# Shaping a nanobody for a KTSC domain

How can a binder grip a surface that offers little hydrophobic bulk? This site on a KTSC domain-containing protein from Alphaproteobacteria is made of strands and loops, with small nonpolar side chains scattered among polar and charged ones. Covering such a surface means compensating for the water that its polar groups lose.

Target sequence: MPTMSGVVTIAQESRFQLTDEKGVSHLFLLSPHALAEDDDLEPLQREQARVRVTYEPARNILGYRARRIERI

Starting nanobody: QVQLQESGGGLVQAGGSLRLSCAASERTFSEYAMGWYRQAPGKEREFVATIFTGGSTFYADSVKGRFTISRDNAKNTVYLQMNSLKPEDTAVYYCAAKLEGGFGGFPYWGQGTQVTVSS

Here is the predicted structure of the unmutated complex.
């Protein structure tokens, strides 16, 4: 599965925008269990944490489905 | 709109250092992600470095460990410290700005500053 690194710049419920290392913004849907058991998107956005997102194309929607998010 | 002006370019020997500056005419500079790109003659513009509003940074593999991007929000300025310069770093260096959270890539660009690295 491909990966993309960047910063979570907008987060709302199970949707988020990842802005990649080159400053290009992408839309993502968060899959169940993509974050660690007790983690949430809000801290990642608030802290401007550097993350790596493992993803796949989302079926029948624009954007990607995030299968794993890890701090880097 | 946002106006960007680069400075600090010039001629330098291989192995040398330069520090580029980019001053922004923007009251809300602290809300902007900033970046540096470069373009050598006959080549496409390539990514060099980004710095996000929270201070997170990313670098192209070709410059990692040698270049450092930083920002001073009080001065509305972003910097690129370039160490261990090589002839292949010769290019026009462009500053870029984007309101963090905006669509797509960088919409605002400076006019560029020339960096020439001689052997």
């Amino acid at each position: 599965m491909p990966t993309m690194s960047g910063v979570v710049t907008i987060a709302q419920e199970s949707r988020f925008q990842l802005t990649d290392e080159k400053g290009v913004s992408h839309l993502f849907l968060l899959s169940p269990h993509a974050l660690a058991e007790d983690d949430d998107l809000e801290p990642l956005q608030r802290e401007q944490a550097r993350v790596r997102v493992t993803y796949e194309p989302a079926r029948n929607i624009l954007g990607y489905r995030a299968r794993r998010i890890e701090r880097i | 709109q946002v106006q960007l002006q680069e400075s600090g370019g010039g001629l330098v020997q291989a192995g040398g250092s330069l520090r580029l500056s980019c001053a922004a005419s923007e009251r809300t500079f602290s809300e902007y992600a900033m970046g540096w790109y470069r373009q050598a003659p006959g080549k496409e513009r390539e990514f060099v470095a980004t710095i996000f509003t929270g201070g997170s940074t990313f670098y192209a593999d070709s410059v990692k460990g040698r270049f450092t991007i930083s920002r001073d929000n009080a001065k509305n300025t972003v910097y690129l410290q370039m160490n261990s310069l090589k002839p292949e770093d010769t290019a026009v260096y462009y500053c870029a700005a984007k309101l963090e959270g905006g669509f797509g890539g960088f919409p605002y660009w400076g006019q560029g500053t020339q960096v020439t690295v001689s052997s």

Residues are numbered sequentially along each chain, without an antibody numbering scheme. Every structure and binding outcome here is a computed prediction, with no measurement behind it. Each trial changes the best design so far and is compared with it.

## Trial 1

Problem: What does Ser56Pro do in the binder's CDR2?

Solution: The variant is predicted to bind far better, and the change is kept. Serine hydrogen-bonds to the backbone of target Gln48 and touches Arg50. Proline gives up that bond but rests against target Val7, Gln48 and Arg50. Its compact ring probably fits this patch while stiffening the loop.

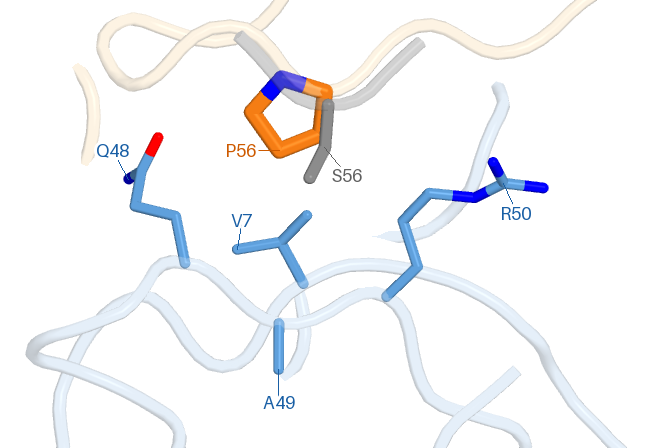
Ser56Pro, with the old side chain gray, the new one orange, and target Val7, Gln48, Ala49 and Arg50 blue. Dashes in these pictures mark polar contacts in a single prediction; a bond that most other predictions lack is treated as absent in the text.

## Trial 2

Problem: How does Phe52Leu, also in CDR2, fare?

Solution: It is predicted to be severely damaging. Phenylalanine lies against target Val7 and Thr19, whereas the leucine variant cannot be placed reliably. A flat ring may cover these strand residues better than a branched chain.

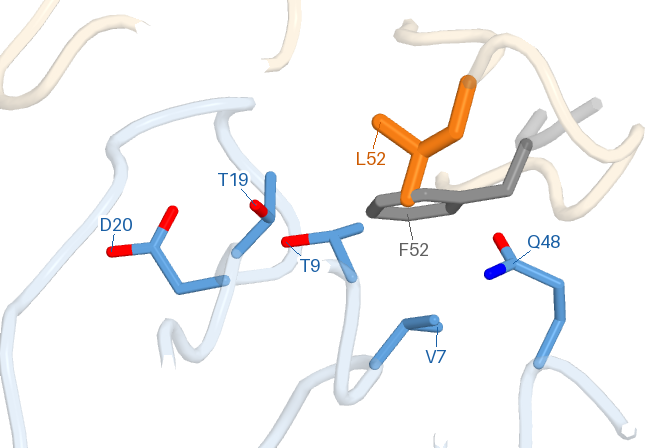
Phe52Leu near target Val7, Thr9 and Thr19.

## Trial 3

Problem: What follows from Lys98Ala in CDR3?

Solution: Far worse binding is predicted. Lysine hydrogen-bonds to target Ser25 and the backbone of Gly23. Alanine has neither the reach nor the amino group for this, and no dependable binding arrangement emerges.

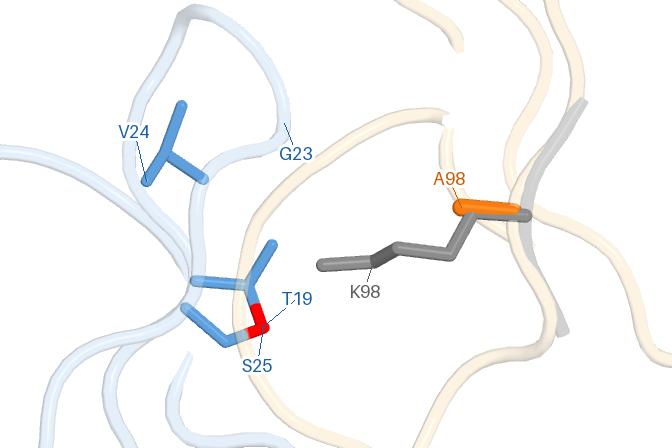
Lys98Ala, overlaid on the earlier pose, near target Gly23 and Ser25.

## Trial 4

Problem: Thr53Asn exchanges one polar CDR2 residue for another. With what result?

Solution: The design is predicted to bind worse. Threonine hydrogen-bonds to target Gln48, which asparagine only grazes, suggesting that the polar group's placement matters. A new contact between binder Phe103 and target His26 does not compensate.

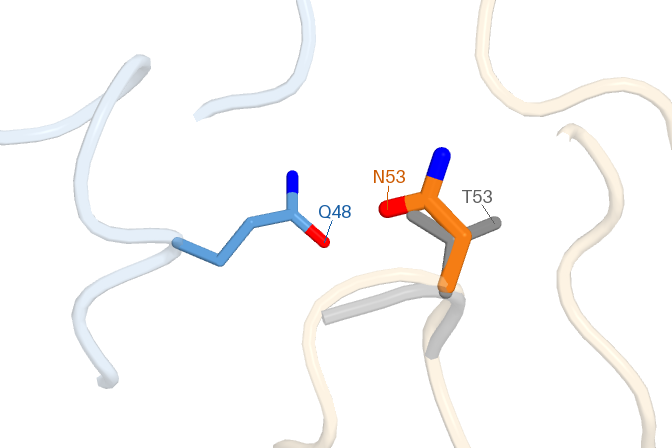
Thr53Asn beside target Gln48.

## Trial 5

Problem: How does CDR3 respond to Glu100Pro?

Solution: The change is predicted to be damaging. Glutamate touches target Thr9 and hydrogen-bonds to Gln48, while proline meets Ile10 instead. Binder Gly102 gains a backbone bond to target Gln17, but binder Gly54 and Lys98 lose their bonds to target Gln48 and Gly23, respectively. Proline may bend this loop unfavorably.

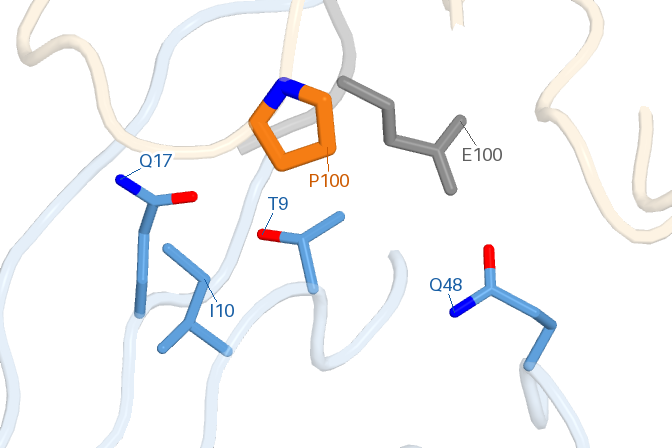
Glu100Pro with target Thr9, Ile10, Gln17 and Gln48.

## Trial 6

Problem: What is the effect of Ala33Val in CDR1?

Solution: It is predicted to be advantageous and is carried forward. Neither residue contacts the target steadily, so the effect is probably indirect, perhaps through CDR3. Binder Phe103 now meets target Ser25 and His26, and the backbone bond to target Gln17 passes from binder Gly101 to Glu100.

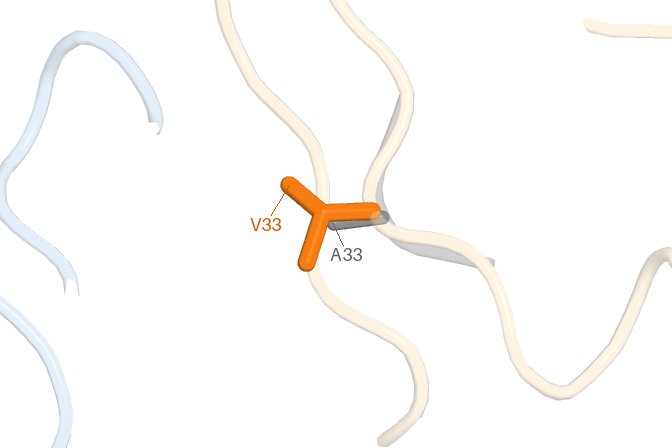
Ala33Val, with no target residue close enough to draw.

## Trial 7

Problem: With Val33 in the binder, what does Lys98Ala do?

Solution: The variant is predicted to bind far worse. Lysine's bonds to target Gly23 and Ser25 are removed, and the nanobody's placement again becomes uncertain.

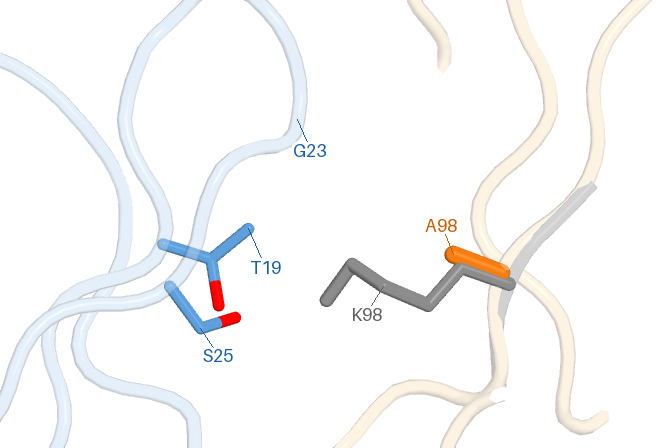
Lys98Ala, superimposed on the earlier pose, with target Thr19, Gly23 and Ser25.

## Trial 8

Problem: What happens with Thr50His in CDR2?

Solution: Predicted binding is much worse. Threonine hydrogen-bonds to the backbone of target Glu21 and sits against Lys22. Histidine yields no trustworthy complex, possibly because its ring is too large to fit beside this target loop.

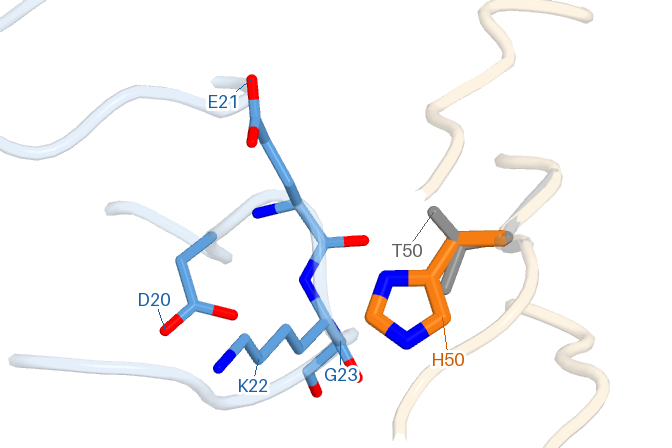
Thr50His, overlaid on the earlier pose, near target Glu21 and Lys22.

## Trial 9

Problem: Phe52Tyr adds a hydroxyl to a CDR2 ring. How does it compare?

Solution: It is predicted to be highly damaging. Tyrosine keeps phenylalanine's contacts with target Val7, Thr9 and Thr19, and adds hydrogen bonds to the backbone of Thr19 and Asp20. These contacts do not explain the loss, although burying a hydroxyl can cost more than its bonds return.

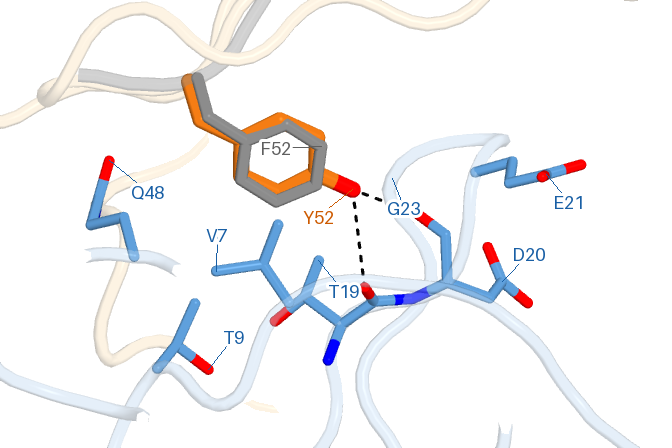
Phe52Tyr among target Val7, Thr9, Thr19 and Asp20.

## Trial 10

Problem: Where does Pro56Leu in CDR2 leave the design?

Solution: Worse binding is predicted. Proline here lies against target Val7 and Gln48, whereas leucine touches only Arg50. Binder Phe52 also loses target Thr9. Since serine and leucine both miss Val7, proline's shape probably matters more than hydrophobicity alone.

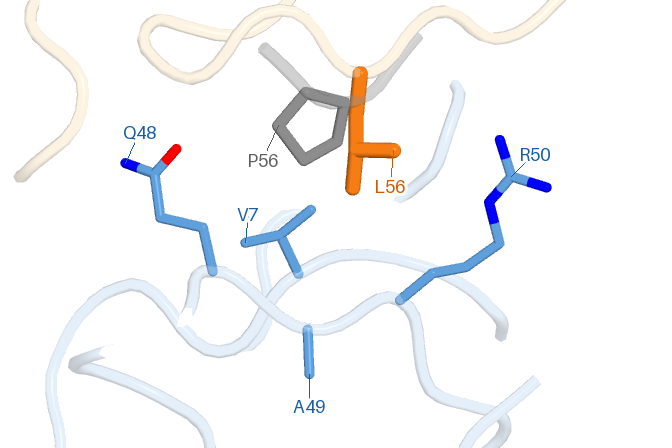
Pro56Leu with target Val7, Gln48 and Arg50.

## Trial 11

Problem: What comes of Gly102Tyr in CDR3?

Solution: The change is predicted to be tolerated, with no clear gain, and is not kept. Both residues bond to target Ser25 through their own backbone, and the ring adds no contact.

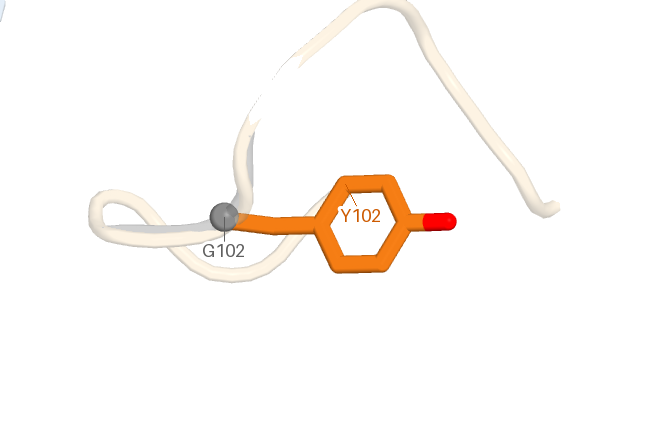
Gly102Tyr, with no target residue near enough to show.

## Trial 12

Problem: How does Gly54His in CDR2 affect the design?

Solution: Predicted binding is about the same, so glycine stays. Histidine preserves the backbone bond to target Gln48 and also leans on that residue, apparently to little effect.

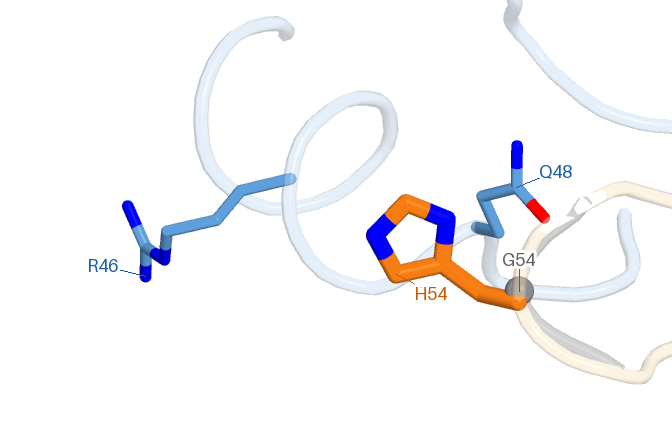
Gly54His near target Arg46 and Gln48.

## Trial 13

Problem: What does Gly102His do in CDR3?

Solution: It is predicted to be neutral and is not adopted. The backbone bond to target Ser25 persists, as with tyrosine, suggesting that this position contributes mainly through its main chain.

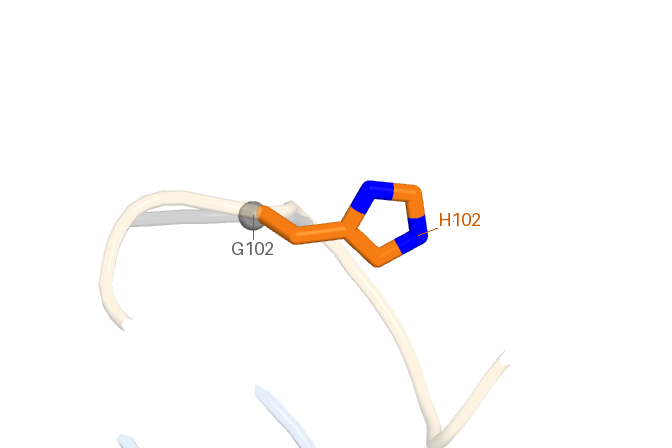
Gly102His, with no target residue within drawing range.

## Trial 14

Problem: Glu100Leu removes a charge from CDR3. What is the outcome?

Solution: The variant is predicted to bind better and becomes the best design so far. Leucine keeps the contact with target Thr9 but drops the bond to Gln48. The backbone bond to target Gln17 returns to binder Gly101, and binder Phe103 leaves target Ser25 and His26. A nonpolar chain may cover Thr9 without the cost of dehydrating a charge, and without proline's backbone constraint.

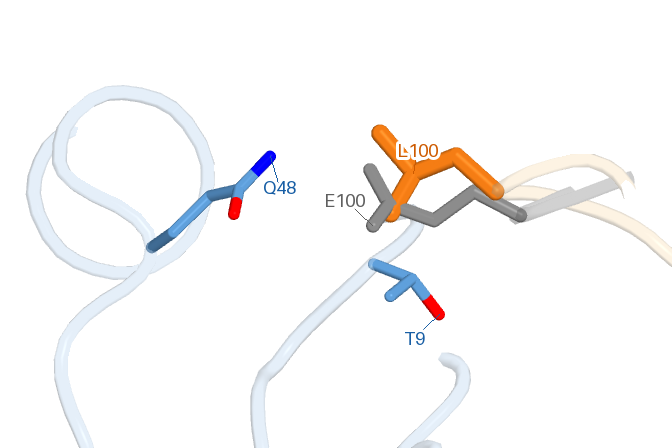
Glu100Leu beside target Thr9 and Gln48.

## Trial 15

Problem: With Leu100 nearby in CDR3, how does Lys98Ala fare?

Solution: Once more it is predicted to be severely damaging. Without lysine's bonds to target Gly23 and Ser25, no convincing arrangement is found. The same result in three backgrounds suggests that lysine anchors the loop.

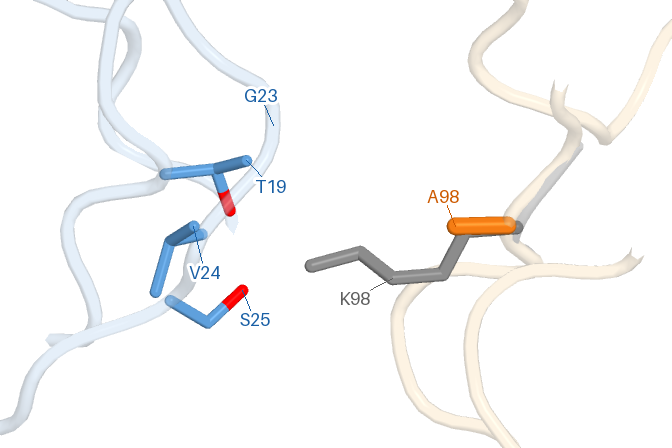
Lys98Ala, placed on the earlier pose, near target Gly23, Val24 and Ser25.

## Trial 16

Problem: What results from Phe52His in CDR2?

Solution: This design is predicted to bind far worse. Histidine retains target Val7 and Thr19 but loses Thr9, while binder Phe103 regains target Ser25. Taken with leucine and tyrosine, this suggests that the position needs a ring that is both aromatic and nonpolar.

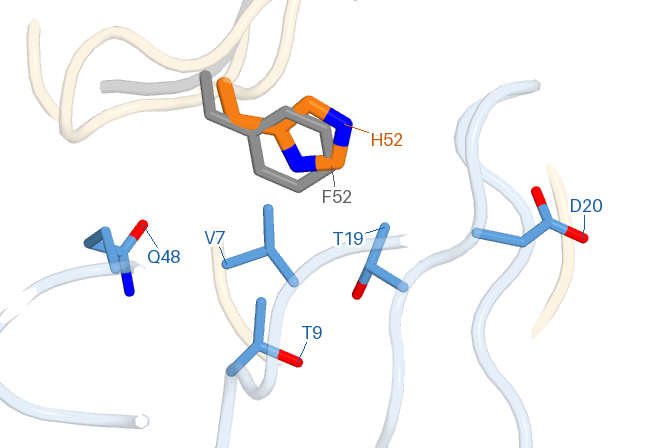
Phe52His with target Val7, Thr9 and Thr19.

## Trial 17

Problem: How does the design respond to Phe58His in CDR2?

Solution: The change is predicted to be very damaging. Phenylalanine spans target Gly6, Val7, Glu21 and Arg50, but histidine keeps only Glu21 and Arg50. Binder Phe52 also loses target Thr9. The smaller, more polar ring probably covers the strand less well.

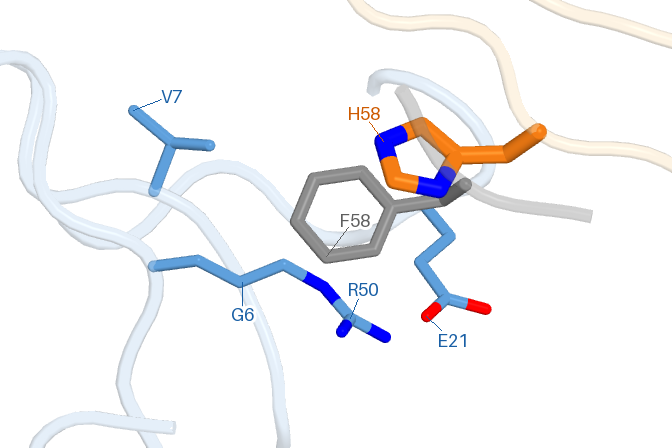
Phe58His among target Gly6, Val7, Glu21 and Arg50.

## What this target wants

The best design overall carries Ala33Val+Ser56Pro+Glu100Leu. It is predicted to bind far better than the start, and its interface is modelled with confidence.

Final nanobody: QVQLQESGGGLVQAGGSLRLSCAASERTFSEYVMGWYRQAPGKEREFVATIFTGGPTFYADSVKGRFTISRDNAKNTVYLQMNSLKPEDTAVYYCAAKLLGGFGGFPYWGQGTQVTVSS

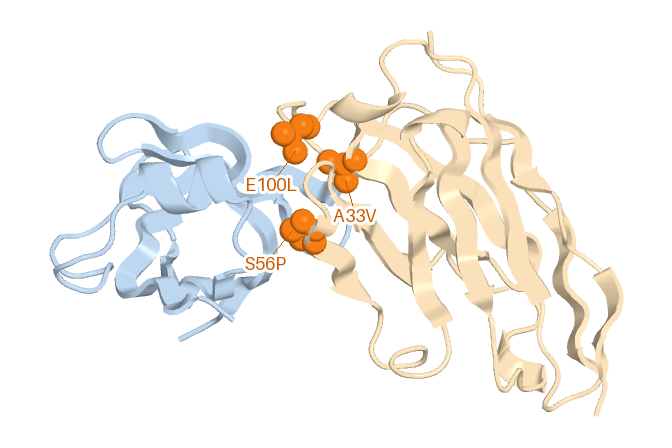
The final complex, with the target pale blue, the binder pale orange and the changed side chains as orange spheres.

The predictions favor nonpolar cover for the patch around target Val7, Thr9 and Thr19: phenylalanine at binder positions 52 and 58, proline at 56 and leucine at 100. Valine at binder position 33 appears to help indirectly.

Around that patch they favor well-placed hydrogen bonds, from binder Lys98 to target Gly23 and Ser25, from binder Thr50 to target Glu21, and from binder Thr53 to target Gln48. Binder Tyr37, Phe47 and Phe106 also meet the target's Glu21 to Gly23 stretch, and binder Gly101 and Gly104 bond through their backbone, though no trial tests them. Binder positions 54 and 102 accept the larger residues tried, without benefit.

The predictions argue against polar rings at binder positions 52 and 58, leucine at 52 or 56, histidine at 50, asparagine at 53, alanine at 98 and proline at 100. At this site, an added hydrogen bond does not by itself signal better predicted binding.